Target: phage tail assembly chaperone from Ktedonobacterales, possibly one domain of it: MSWQIIHRVLGLALVDTTFWQALQNDPRTALREGGFQLTEKEQEAFCNLPRNNLSELSQQLLESLPAE
Starting binder, an antibody Fv with heavy chain (HC) and light chain (LC), each numbered sequentially: VH: QVQLPESGPRLVKPSETLSLTCSVSGESINVTLVLWTWIRQHPGKGLEWIGNIVYSGKAHYSPSLKTRLTISIDTSKNQFYLRLNSATAADTAVYYCARWALRIENGILKGLLMDVWGQGTTVTVSS VL: DIVMTQSPLSLPVTPGEPASISCRSSQSLSDSNGPSLLDWYLQKPGQSPQLLIYLVSNRFSGVPDRFSGSGSGTYFTLKISRVEAEDVGVYYCMQYSEFPPTFGQGTKVEIK

Predicted starting complex, target first:
Amino acid sequence: MSWQIIHRVLGLALVDTTFWQALQNDPRTALREGGFQLTEKEQEAFCNLPRNNLSELSQQLLESLPAE
Amino acid sequence: QVQLPESGPRLVKPSETLSLTCSVSGESINVTLVLWTWIRQHPGKGLEWIGNIVYSGKAHYSPSLKTRLTISIDTSKNQFYLRLNSATAADTAVYYCARWALRIENGILKGLLMDVWGQGTTVTVSS
Amino acid sequence: DIVMTQSPLSLPVTPGEPASISCRSSQSLSDSNGPSLLDWYLQKPGQSPQLLIYLVSNRFSGVPDRFSGSGSGTYFTLKISRVEAEDVGVYYCMQYSEFPPTFGQGTKVEIK
């Protein structure tokens, strides 16, 4: 998961409650309609993360940083 | 006030293991949204990111060091650790621990800020 | 790995004069819609590095407004509008847009 995508998604979710609610309910559609160009693998990874609140999602995204 | 003193042996013989401890004071290490980080500074050269660890034990390693590198955390002691195997002269450096934290203020994402650094400890790898 | 190249490596300055430090990346630090994840640090003599500027242009808390950052793509600049004696030290850029995070080699600013 790239830091660019993480920063953009969290940045929008923090200020746009409609986007945040859409992200919680149907993350794949919310990301696509929000104009985030994720690979299929990145979308799957994101969609498998818990999204009960922004703090939890932020922690999970930090843990998903690439390890190569 | 948060402080991150580094400790460990200052002299390491070639082929031995370089082991350092970062002792976190002024806050709990058992917190979310923080990458507890190791950075080193080579003599006459710049800074190099070594790796980081989160409270849950998930670590990320520099690709150039990954085969020799272990970072671990002990939340009950409020410490995280660096272990670098098979030390060579190229590992001679000042080693820093740092707090690299995701900052959100007043609903605004400020990014990952490396805002607290330890004082640094010099490790020399020499026979 | 992204190579960060700073220029100049040594910058002697007269107090009150402006200073400019550049940082060039071996590839773009941003996609078309995202910020460049580039920070600036100052390491004063005998001290640990301290955060100066985050996300290209944002001053960290307590950093005087004589410091400013700018840039995009592969070219980034840190400017000091009027250098003071306390500004001496080594300045580093760091990127974390691409794994692994990498630093420039540093620019030593000193009073001449």

Every structure, contact and binding effect described here is a computational prediction, not a laboratory measurement.

## Candidate 1: HC Thr32Ser/Leu33Asp with LC Leu29Lys

The first candidate carries three substitutions. In CDR-H1, Thr32 of the binder rests against Gln59 of the target, while Leu33 lies against Ser58, Gln59 and Leu62 and also hydrogen-bonds to Gln59 through its own backbone. In CDR-L1, the backbone of Leu29 hydrogen-bonds to target Gln4.

HC Thr32Ser/Leu33Asp with LC Leu29Lys is predicted to render the binder far less potent at binding the target. The starting design stays as the baseline.

None of the three new residues can be placed reliably against the target in the model. One likely contributor is Asp33, which puts a negative charge where an apolar side chain had met Leu62. Because the substitutions arrive together, their shares cannot be separated.

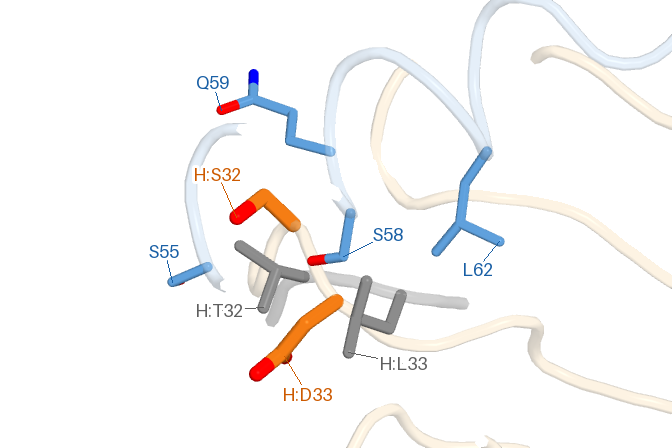
HC Leu33Asp and Thr32Ser near target Ser55, Ser58, Gln59 and Leu62, with the old side chains in gray, the new ones in orange and the target's residues in blue. Dashes in these pictures mark polar contacts in a single prediction; some don't hold up in repeat predictions, and the text doesn't count them.

## Candidate 2: HC Tyr55Asn

Tyr55 sits in CDR-H2, where its side chain lies against target Gln59. This candidate replaces it with asparagine, which is smaller and has no ring.

A CDR-H2 substitution, HC Tyr55Asn in the binder, is predicted to strengthen binding to the target, and plainly so. Asn55 is carried forward in the new baseline.

Asn55 now forms a hydrogen bond with Gln59. Elsewhere, LC Tyr96 gains contact with target His7. A reasonable inference is that a polar amide side chain suits the equally polar Gln59 better than a large aromatic one does.

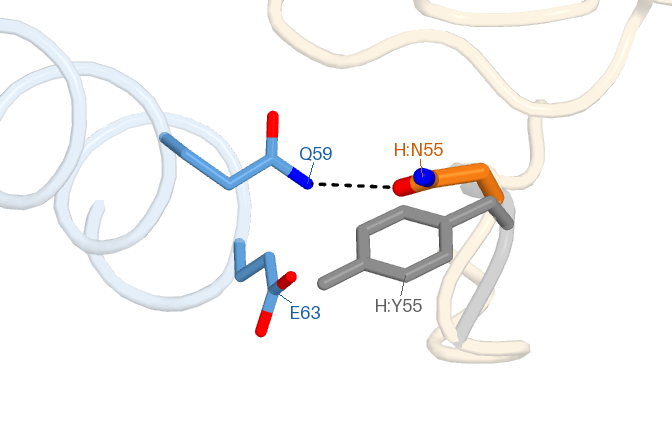
HC Tyr55Asn beside target Gln59 and Glu63.

## Candidate 3: HC Gly111Asp

Gly111 is in CDR-H3. With no side chain, it only grazes target His7. The substitution introduces a short, negatively charged side chain.

Entry: HC Gly111Asp, binder against the target, a predicted regression from the baseline. Gly111 is kept.

Asp111 still makes only slight contact with His7. Two contacts appear elsewhere: HC Lys66 with target Glu68, and LC Ser97 with target Gln4. Nothing in this list explains the drop, so the cause stays open.

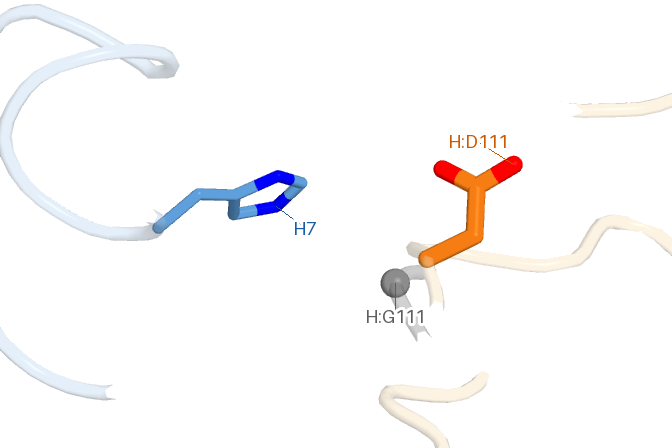
HC Gly111Asp near target His7.

## Candidate 4: HC Gly111Tyr

The same CDR-H3 glycine, still at the edge of target His7, is now replaced by tyrosine, which is large and aromatic but uncharged.

HC Gly111Tyr is predicted to render the binder much less potent at binding the target. The baseline again keeps Gly111.

The model finds no dependable position for Tyr111 on the target. Since a small charged residue and a large neutral one both do worse here, the position may simply have little room for any side chain.

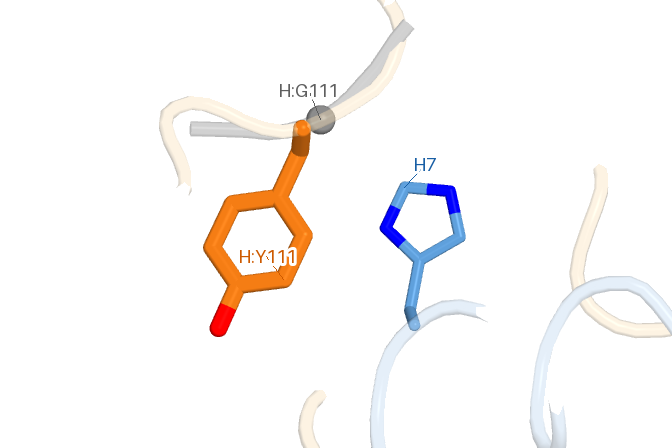
HC Gly111Tyr near target His7.

## Candidate 5: LC Ser97Thr

Ser97 lies in CDR-L3 and hydrogen-bonds to target Gln4. Threonine keeps the hydroxyl group and adds a methyl group.

A CDR-L3 substitution, LC Ser97Thr in the binder, is predicted to weaken binding to the target. The baseline is unchanged and retains Ser97.

Thr97 still touches Gln4, but the hydrogen bond is gone. In CDR-L1, Asp31 loses its salt bridge and all other contact with target Arg8. In partial exchange, the backbone of Ser32 hydrogen-bonds to Arg8, and the side chain of Asn33 reaches target Gln37, bonding to its backbone. The lost polar and charged interactions probably outweigh those gained.

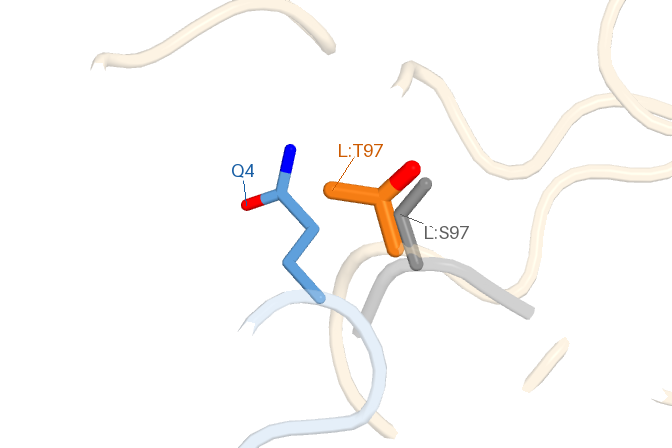
LC Ser97Thr beside target Gln4.

## Candidate 6: HC Ser56Asp/Leu102Asp/Gly107Ala

Three heavy-chain substitutions come together. Ser56, in CDR-H2, hydrogen-bonds to target Glu63. Leu102, in CDR-H3, lies against target Leu62. Gly107, also in CDR-H3, comes only lightly against target Leu14 and Val15.

Entry: HC Ser56Asp/Leu102Asp/Gly107Ala, binder against the target, a large predicted regression from the baseline. None of the three is carried forward.

All three new residues lack a reliable placement in the model. The two aspartates are the natural suspects, one bringing a negative charge towards negative Glu63 and the other setting a charge against apolar Leu62. The candidate cannot show which matters more, or whether Ala107 plays a part.

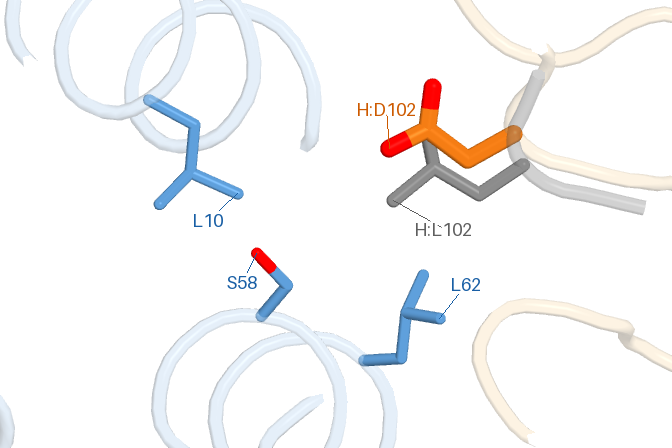
HC Leu102Asp near target Leu10, Ser58 and Leu62.

## Candidate 7: HC Val54Phe

Val54 is in CDR-H2 and lies against target Glu63. Phenylalanine is also apolar, but larger and aromatic.

HC Val54Phe is predicted to render the binder more potent at binding the target, by a plain margin. The new baseline carries Phe54 together with Asn55.

Phe54 keeps contact with Glu63 and adds Leu62. There are costs nearby: HC Leu33 no longer touches Leu62, and LC Tyr96 no longer touches His7. The likely benefit is the larger apolar surface that Phe54 offers to Leu62.

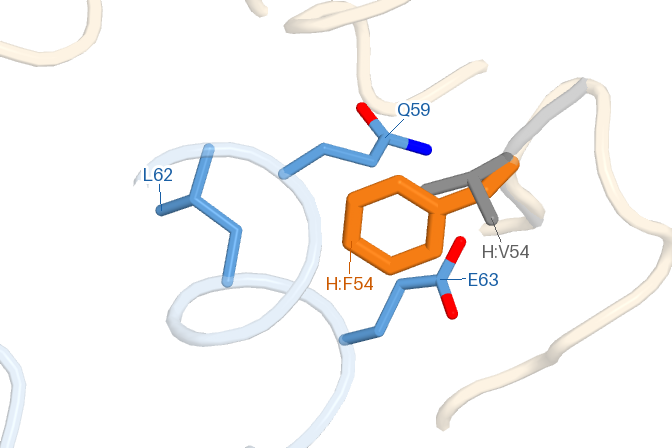
HC Val54Phe near target Gln59, Leu62 and Glu63.

## Candidate 8: LC Asn33Gly

Asn33 is in CDR-L1 and makes only marginal contact with target Arg8. Glycine removes its side chain altogether.

A CDR-L1 substitution, LC Asn33Gly in the binder, is predicted to leave binding to the target about as it is. It is not carried forward, so the baseline keeps Asn33.

Gly33 is just as marginal against Arg8. Next to it, Ser32 gains contact with target Gln4 and a backbone hydrogen bond to Arg8, while LC Leu37 loses contact with Gln4. The asparagine side chain was doing little at the interface, which fits the small effect of removing it.

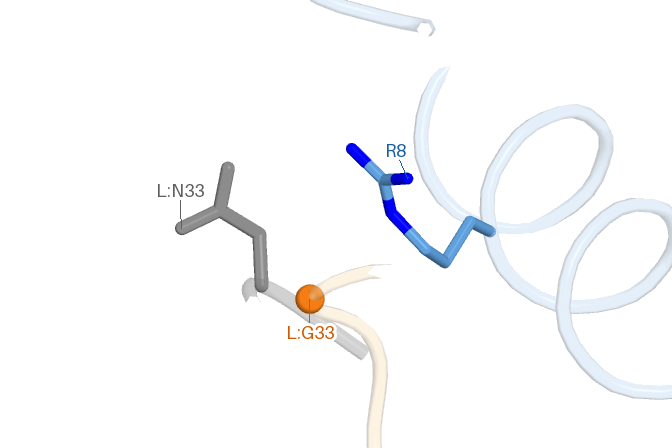
LC Asn33Gly near target Arg8.

## Candidate 9: HC Phe54Tyr

This candidate returns to CDR-H2, where Phe54 of the baseline lies against target Leu62 and Glu63. Tyrosine keeps the aromatic ring and adds a hydroxyl group.

Entry: HC Phe54Tyr, binder against the target, with no real change predicted from the baseline. Phe54 stays.

Tyr54 retains both contacts, and its side chain gains a hydrogen bond to the backbone of Leu62. At the same time, the side chain of HC His60 loses its hydrogen bond to the backbone of target Leu65. One polar interaction gained and one lost may roughly cancel.

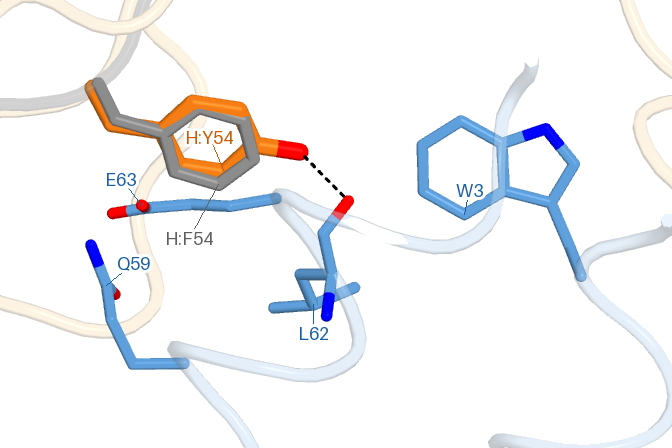
HC Phe54Tyr near target Trp3, Gln59, Leu62 and Glu63.

## Candidate 10: HC Leu109Asn with LC Ser32Gly/Ser97Gln

Leu109, in CDR-H3, lies against target His7, Leu10 and Gly11. In the light chain, Ser32 of CDR-L1 has no lasting contact with the target, and Ser97 of CDR-L3 hydrogen-bonds to target Gln4. All three are replaced at once.

HC Leu109Asn with LC Ser32Gly/Ser97Gln is predicted to render the binder less potent at binding the target. The baseline stays as it was.

Asn109 hydrogen-bonds to the backbone of His7 and still touches His7 and Gly11, but it loses Leu10. Gly32 remains without lasting contact. Gln97 keeps the hydrogen bond to Gln4 and adds further contact with it, as does LC Asp31. Losing apolar contact at position 109 may be the main cost, though the combination does not isolate it.

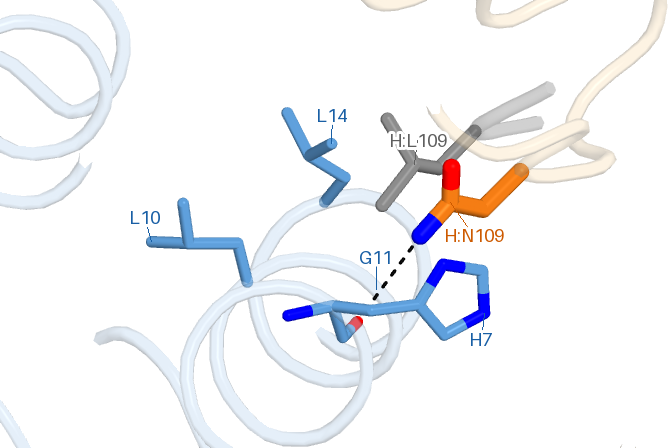
HC Leu109Asn near target His7, Leu10, Gly11 and Leu14.

## Candidate 11: HC Leu109Phe

Leu109 is now replaced alone. In the baseline it touches target His7, Leu10 and Gly11. Phenylalanine stays apolar but is bulkier.

A CDR-H3 substitution, HC Leu109Phe in the binder, is predicted to weaken binding to the target. Leu109 remains in the baseline.

Phe109 touches His7, Gly11 and Leu14 but no longer Leu10. Its surroundings shift too: HC Leu112 trades Leu62 for His7, LC Pro35 loses His7, LC Tyr96 gains His7, and LC Asp31 gains Gln4. The larger ring probably fits this spot less well than leucine, even though both are apolar.

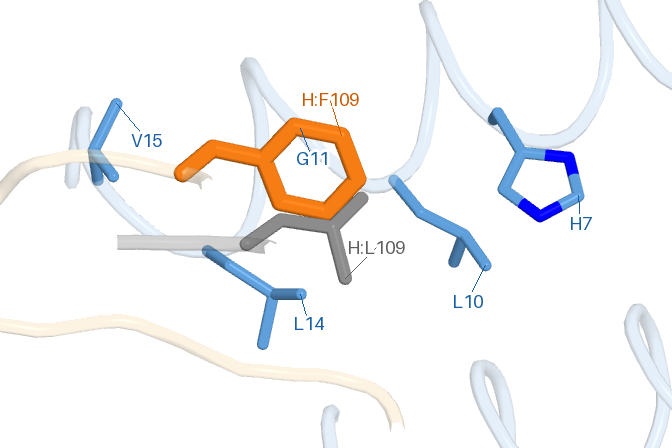
HC Leu109Phe near target His7, Leu10, Gly11, Leu14 and Val15.

## Candidate 12: HC Leu109Ser

The same leucine, with the same three target neighbors, now gives way to serine, which is small and polar.

Entry: HC Leu109Ser, binder against the target, a large predicted regression from the baseline. Leu109 is kept once more.

Ser109 hydrogen-bonds to His7 but loses both Leu10 and Gly11. HC Leu112 also loses Leu62, and LC Ser97 loses its hydrogen bond to Gln4. New light-chain contacts form between Asp31 and Gln4, Ser32 and Gln37, and Asn33 and Ile5. The likely reason for the decline is that a short polar side chain cannot replace leucine's apolar surface.

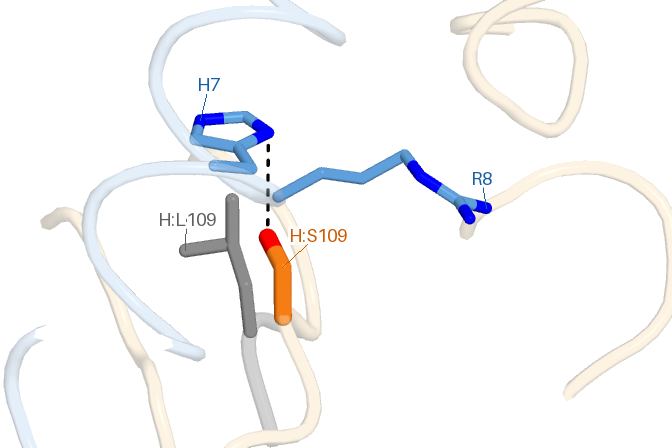
HC Leu109Ser near target His7 and Arg8, with the old binder laid onto the new pose.

## Candidate 13: HC Ser56Asn/Ile104Asn with LC Gly34Phe

In CDR-H2, Ser56 hydrogen-bonds to target Glu63. In CDR-H3, Ile104 lies against target Leu14. In CDR-L1, Gly34 only skims target Gln4 and Arg8. This candidate changes all three.

HC Ser56Asn/Ile104Asn with LC Gly34Phe is predicted to render the binder more potent at binding the target, again by a plain margin. All three join Phe54 and Asn55 in the new baseline.

Asn56 keeps the hydrogen bond to Glu63, and Asn104 keeps contact with Leu14. The clearest local change is Phe34, which now lies against His7 and Arg8. Elsewhere, HC Phe54 gains Gln59, HC Leu112 gains His7, and the backbone of LC Ser30 bonds to Gln4. HC His60 loses its hydrogen bond to the Leu65 backbone and its contact with Pro66, and LC Pro35 loses His7. Phe34's added aromatic surface may help, but the gain belongs to the set.

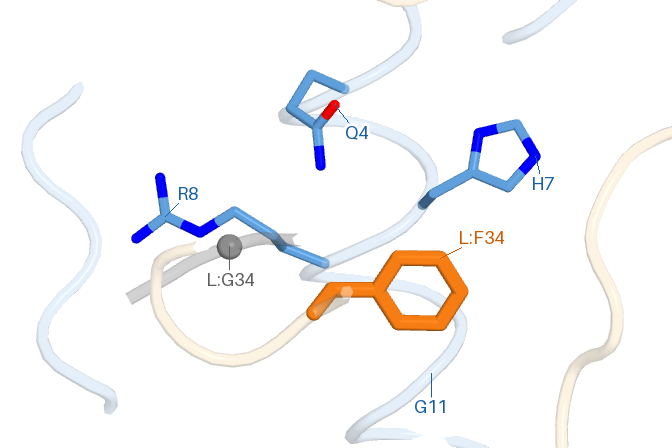
LC Gly34Phe near target Gln4, His7, Arg8 and Gly11.

## Candidate 14: LC Phe34Lys

Phe34 of CDR-L1, which lies against target His7 and Arg8 in the baseline, is replaced by lysine, which is long and positively charged.

A CDR-L1 substitution, LC Phe34Lys in the binder, is predicted to weaken binding to the target greatly. The baseline keeps Phe34.

Lys34 has no lasting contact with the target. HC Leu112 also loses His7, and the backbone hydrogen bonds from LC Ser30 to Gln4 and from LC Ser32 to Arg8 disappear. Repulsion between lysine and the like-charged Arg8 is a plausible reason.

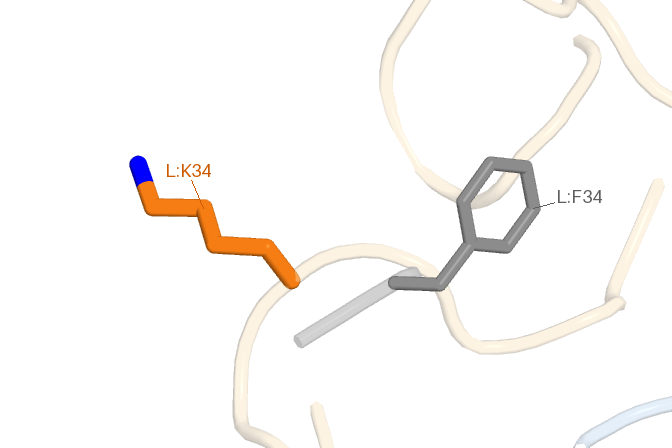
LC Phe34Lys with the old binder laid onto the new pose, where no target residue is close enough to be drawn.

## Candidate 15: LC Ser36Asn

Ser36, also in CDR-L1, has only a slight contact with target Gln4. Asparagine is polar as well, but larger.

Entry: LC Ser36Asn, binder against the target, a large predicted regression from the baseline. Ser36 is retained.

Asn36 has no lasting contact with the target. Around it, the backbone hydrogen bonds to Gln4 and Arg8 pass from Ser30 and Ser32 to Leu29 and Asn33. Phe34 gains Gln4, while HC His60 loses Leu65. These exchanges look nearly even and do not account for so large a drop.

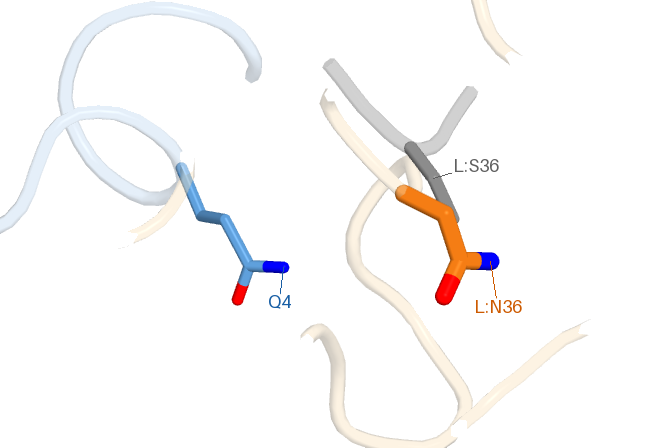
LC Ser36Asn near target Gln4.

## Candidate 16: HC Asn104Ile/Lys110Leu with LC Phe34Gly

Asn104, in CDR-H3, touches target Leu14. Nearby Lys110 has no lasting contact with the target. LC Phe34 lies against target His7 and Arg8. Here Asn104 and Phe34 revert to the starting residues, while Lys110Leu is new.

HC Asn104Ile/Lys110Leu with LC Phe34Gly is predicted to render the binder less potent at binding the target. The baseline is unchanged.

Ile104 still touches Leu14, and Leu110 is as detached as the lysine was. Gly34 falls back to marginal contact with Gln4 and Arg8. LC Pro35 regains His7, but HC Leu109 loses Leu14, HC Leu112 loses His7, and the backbone bond from LC Ser30 to Gln4 is lost. The missing aromatic side chain at position 34 is a likely factor, not an isolated one.

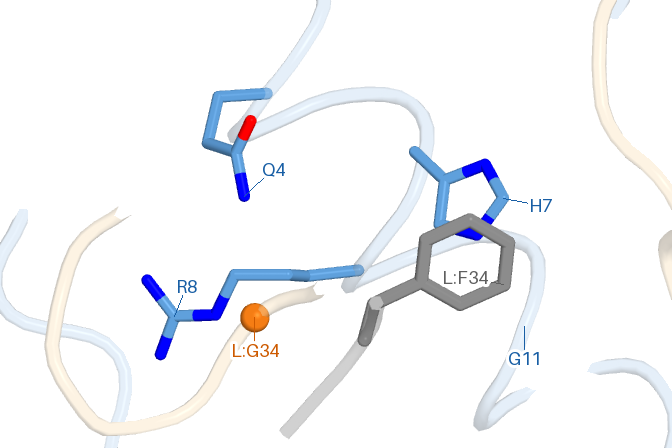
LC Phe34Gly near target Gln4, His7, Arg8 and Gly11.

## What this target wants from a binder

The overall best design is the baseline that emerged from candidate 13. It combines HC Val54Phe, Tyr55Asn, Ser56Asn and Ile104Asn with LC Gly34Phe, and its predicted binding is far stronger than that of the starting design.

Final binder, HC and LC: VH: QVQLPESGPRLVKPSETLSLTCSVSGESINVTLVLWTWIRQHPGKGLEWIGNIFNNGKAHYSPSLKTRLTISIDTSKNQFYLRLNSATAADTAVYYCARWALRNENGILKGLLMDVWGQGTTVTVSS VL: DIVMTQSPLSLPVTPGEPASISCRSSQSLSDSNFPSLLDWYLQKPGQSPQLLIYLVSNRFSGVPDRFSGSGSGTYFTLKISRVEAEDVGVYYCMQYSEFPPTFGQGTKVEIK

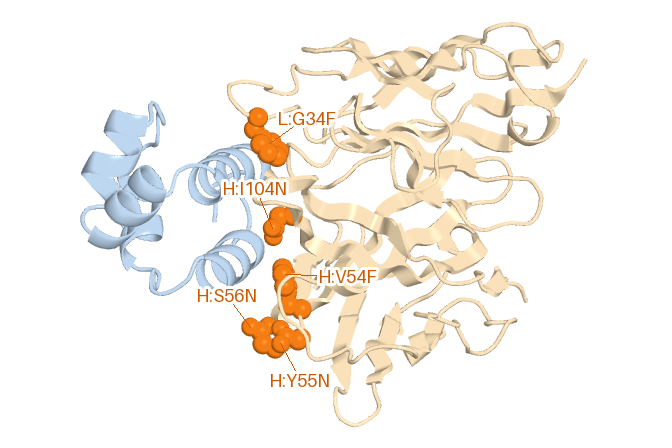
The whole final complex, with the target in pale blue, the binder in pale orange and the side chains that differ from the start as orange spheres.

The predictions favor a binder that matches two kinds of surface on this target. Around Leu62 and Glu63, they favor an aromatic side chain at HC 54, where phenylalanine and tyrosine perform about equally. Beside it, asparagine at HC 55 suits polar Gln59. Asparagine at HC 56 keeps a hydrogen bond to Glu63, though its own contribution is untested.

Around His7, Leu10 and Gly11, the predictions favor leucine at HC 109. Phenylalanine and serine each do worse alone, and asparagine does worse in company. Glycine is preferred at neighboring HC 111, where both side chains tried are detrimental.

On the light chain, phenylalanine at position 34 is favored over lysine beside His7 and Arg8. Its advantage over glycine is likely but rests on combined changes. Serine is the better choice at position 97, where threonine loses the hydrogen bond to Gln4, and at position 36, for reasons the contacts leave unclear. Position 33 tolerates glycine as readily as asparagine.

The main things to avoid are a positive charge facing Arg8 and the loss of apolar surface at HC 109. Aspartate at HC 33, 56 or 102 also looks unwise, although it was tried there only alongside other substitutions. The choice between isoleucine and asparagine at HC 104 remains unresolved.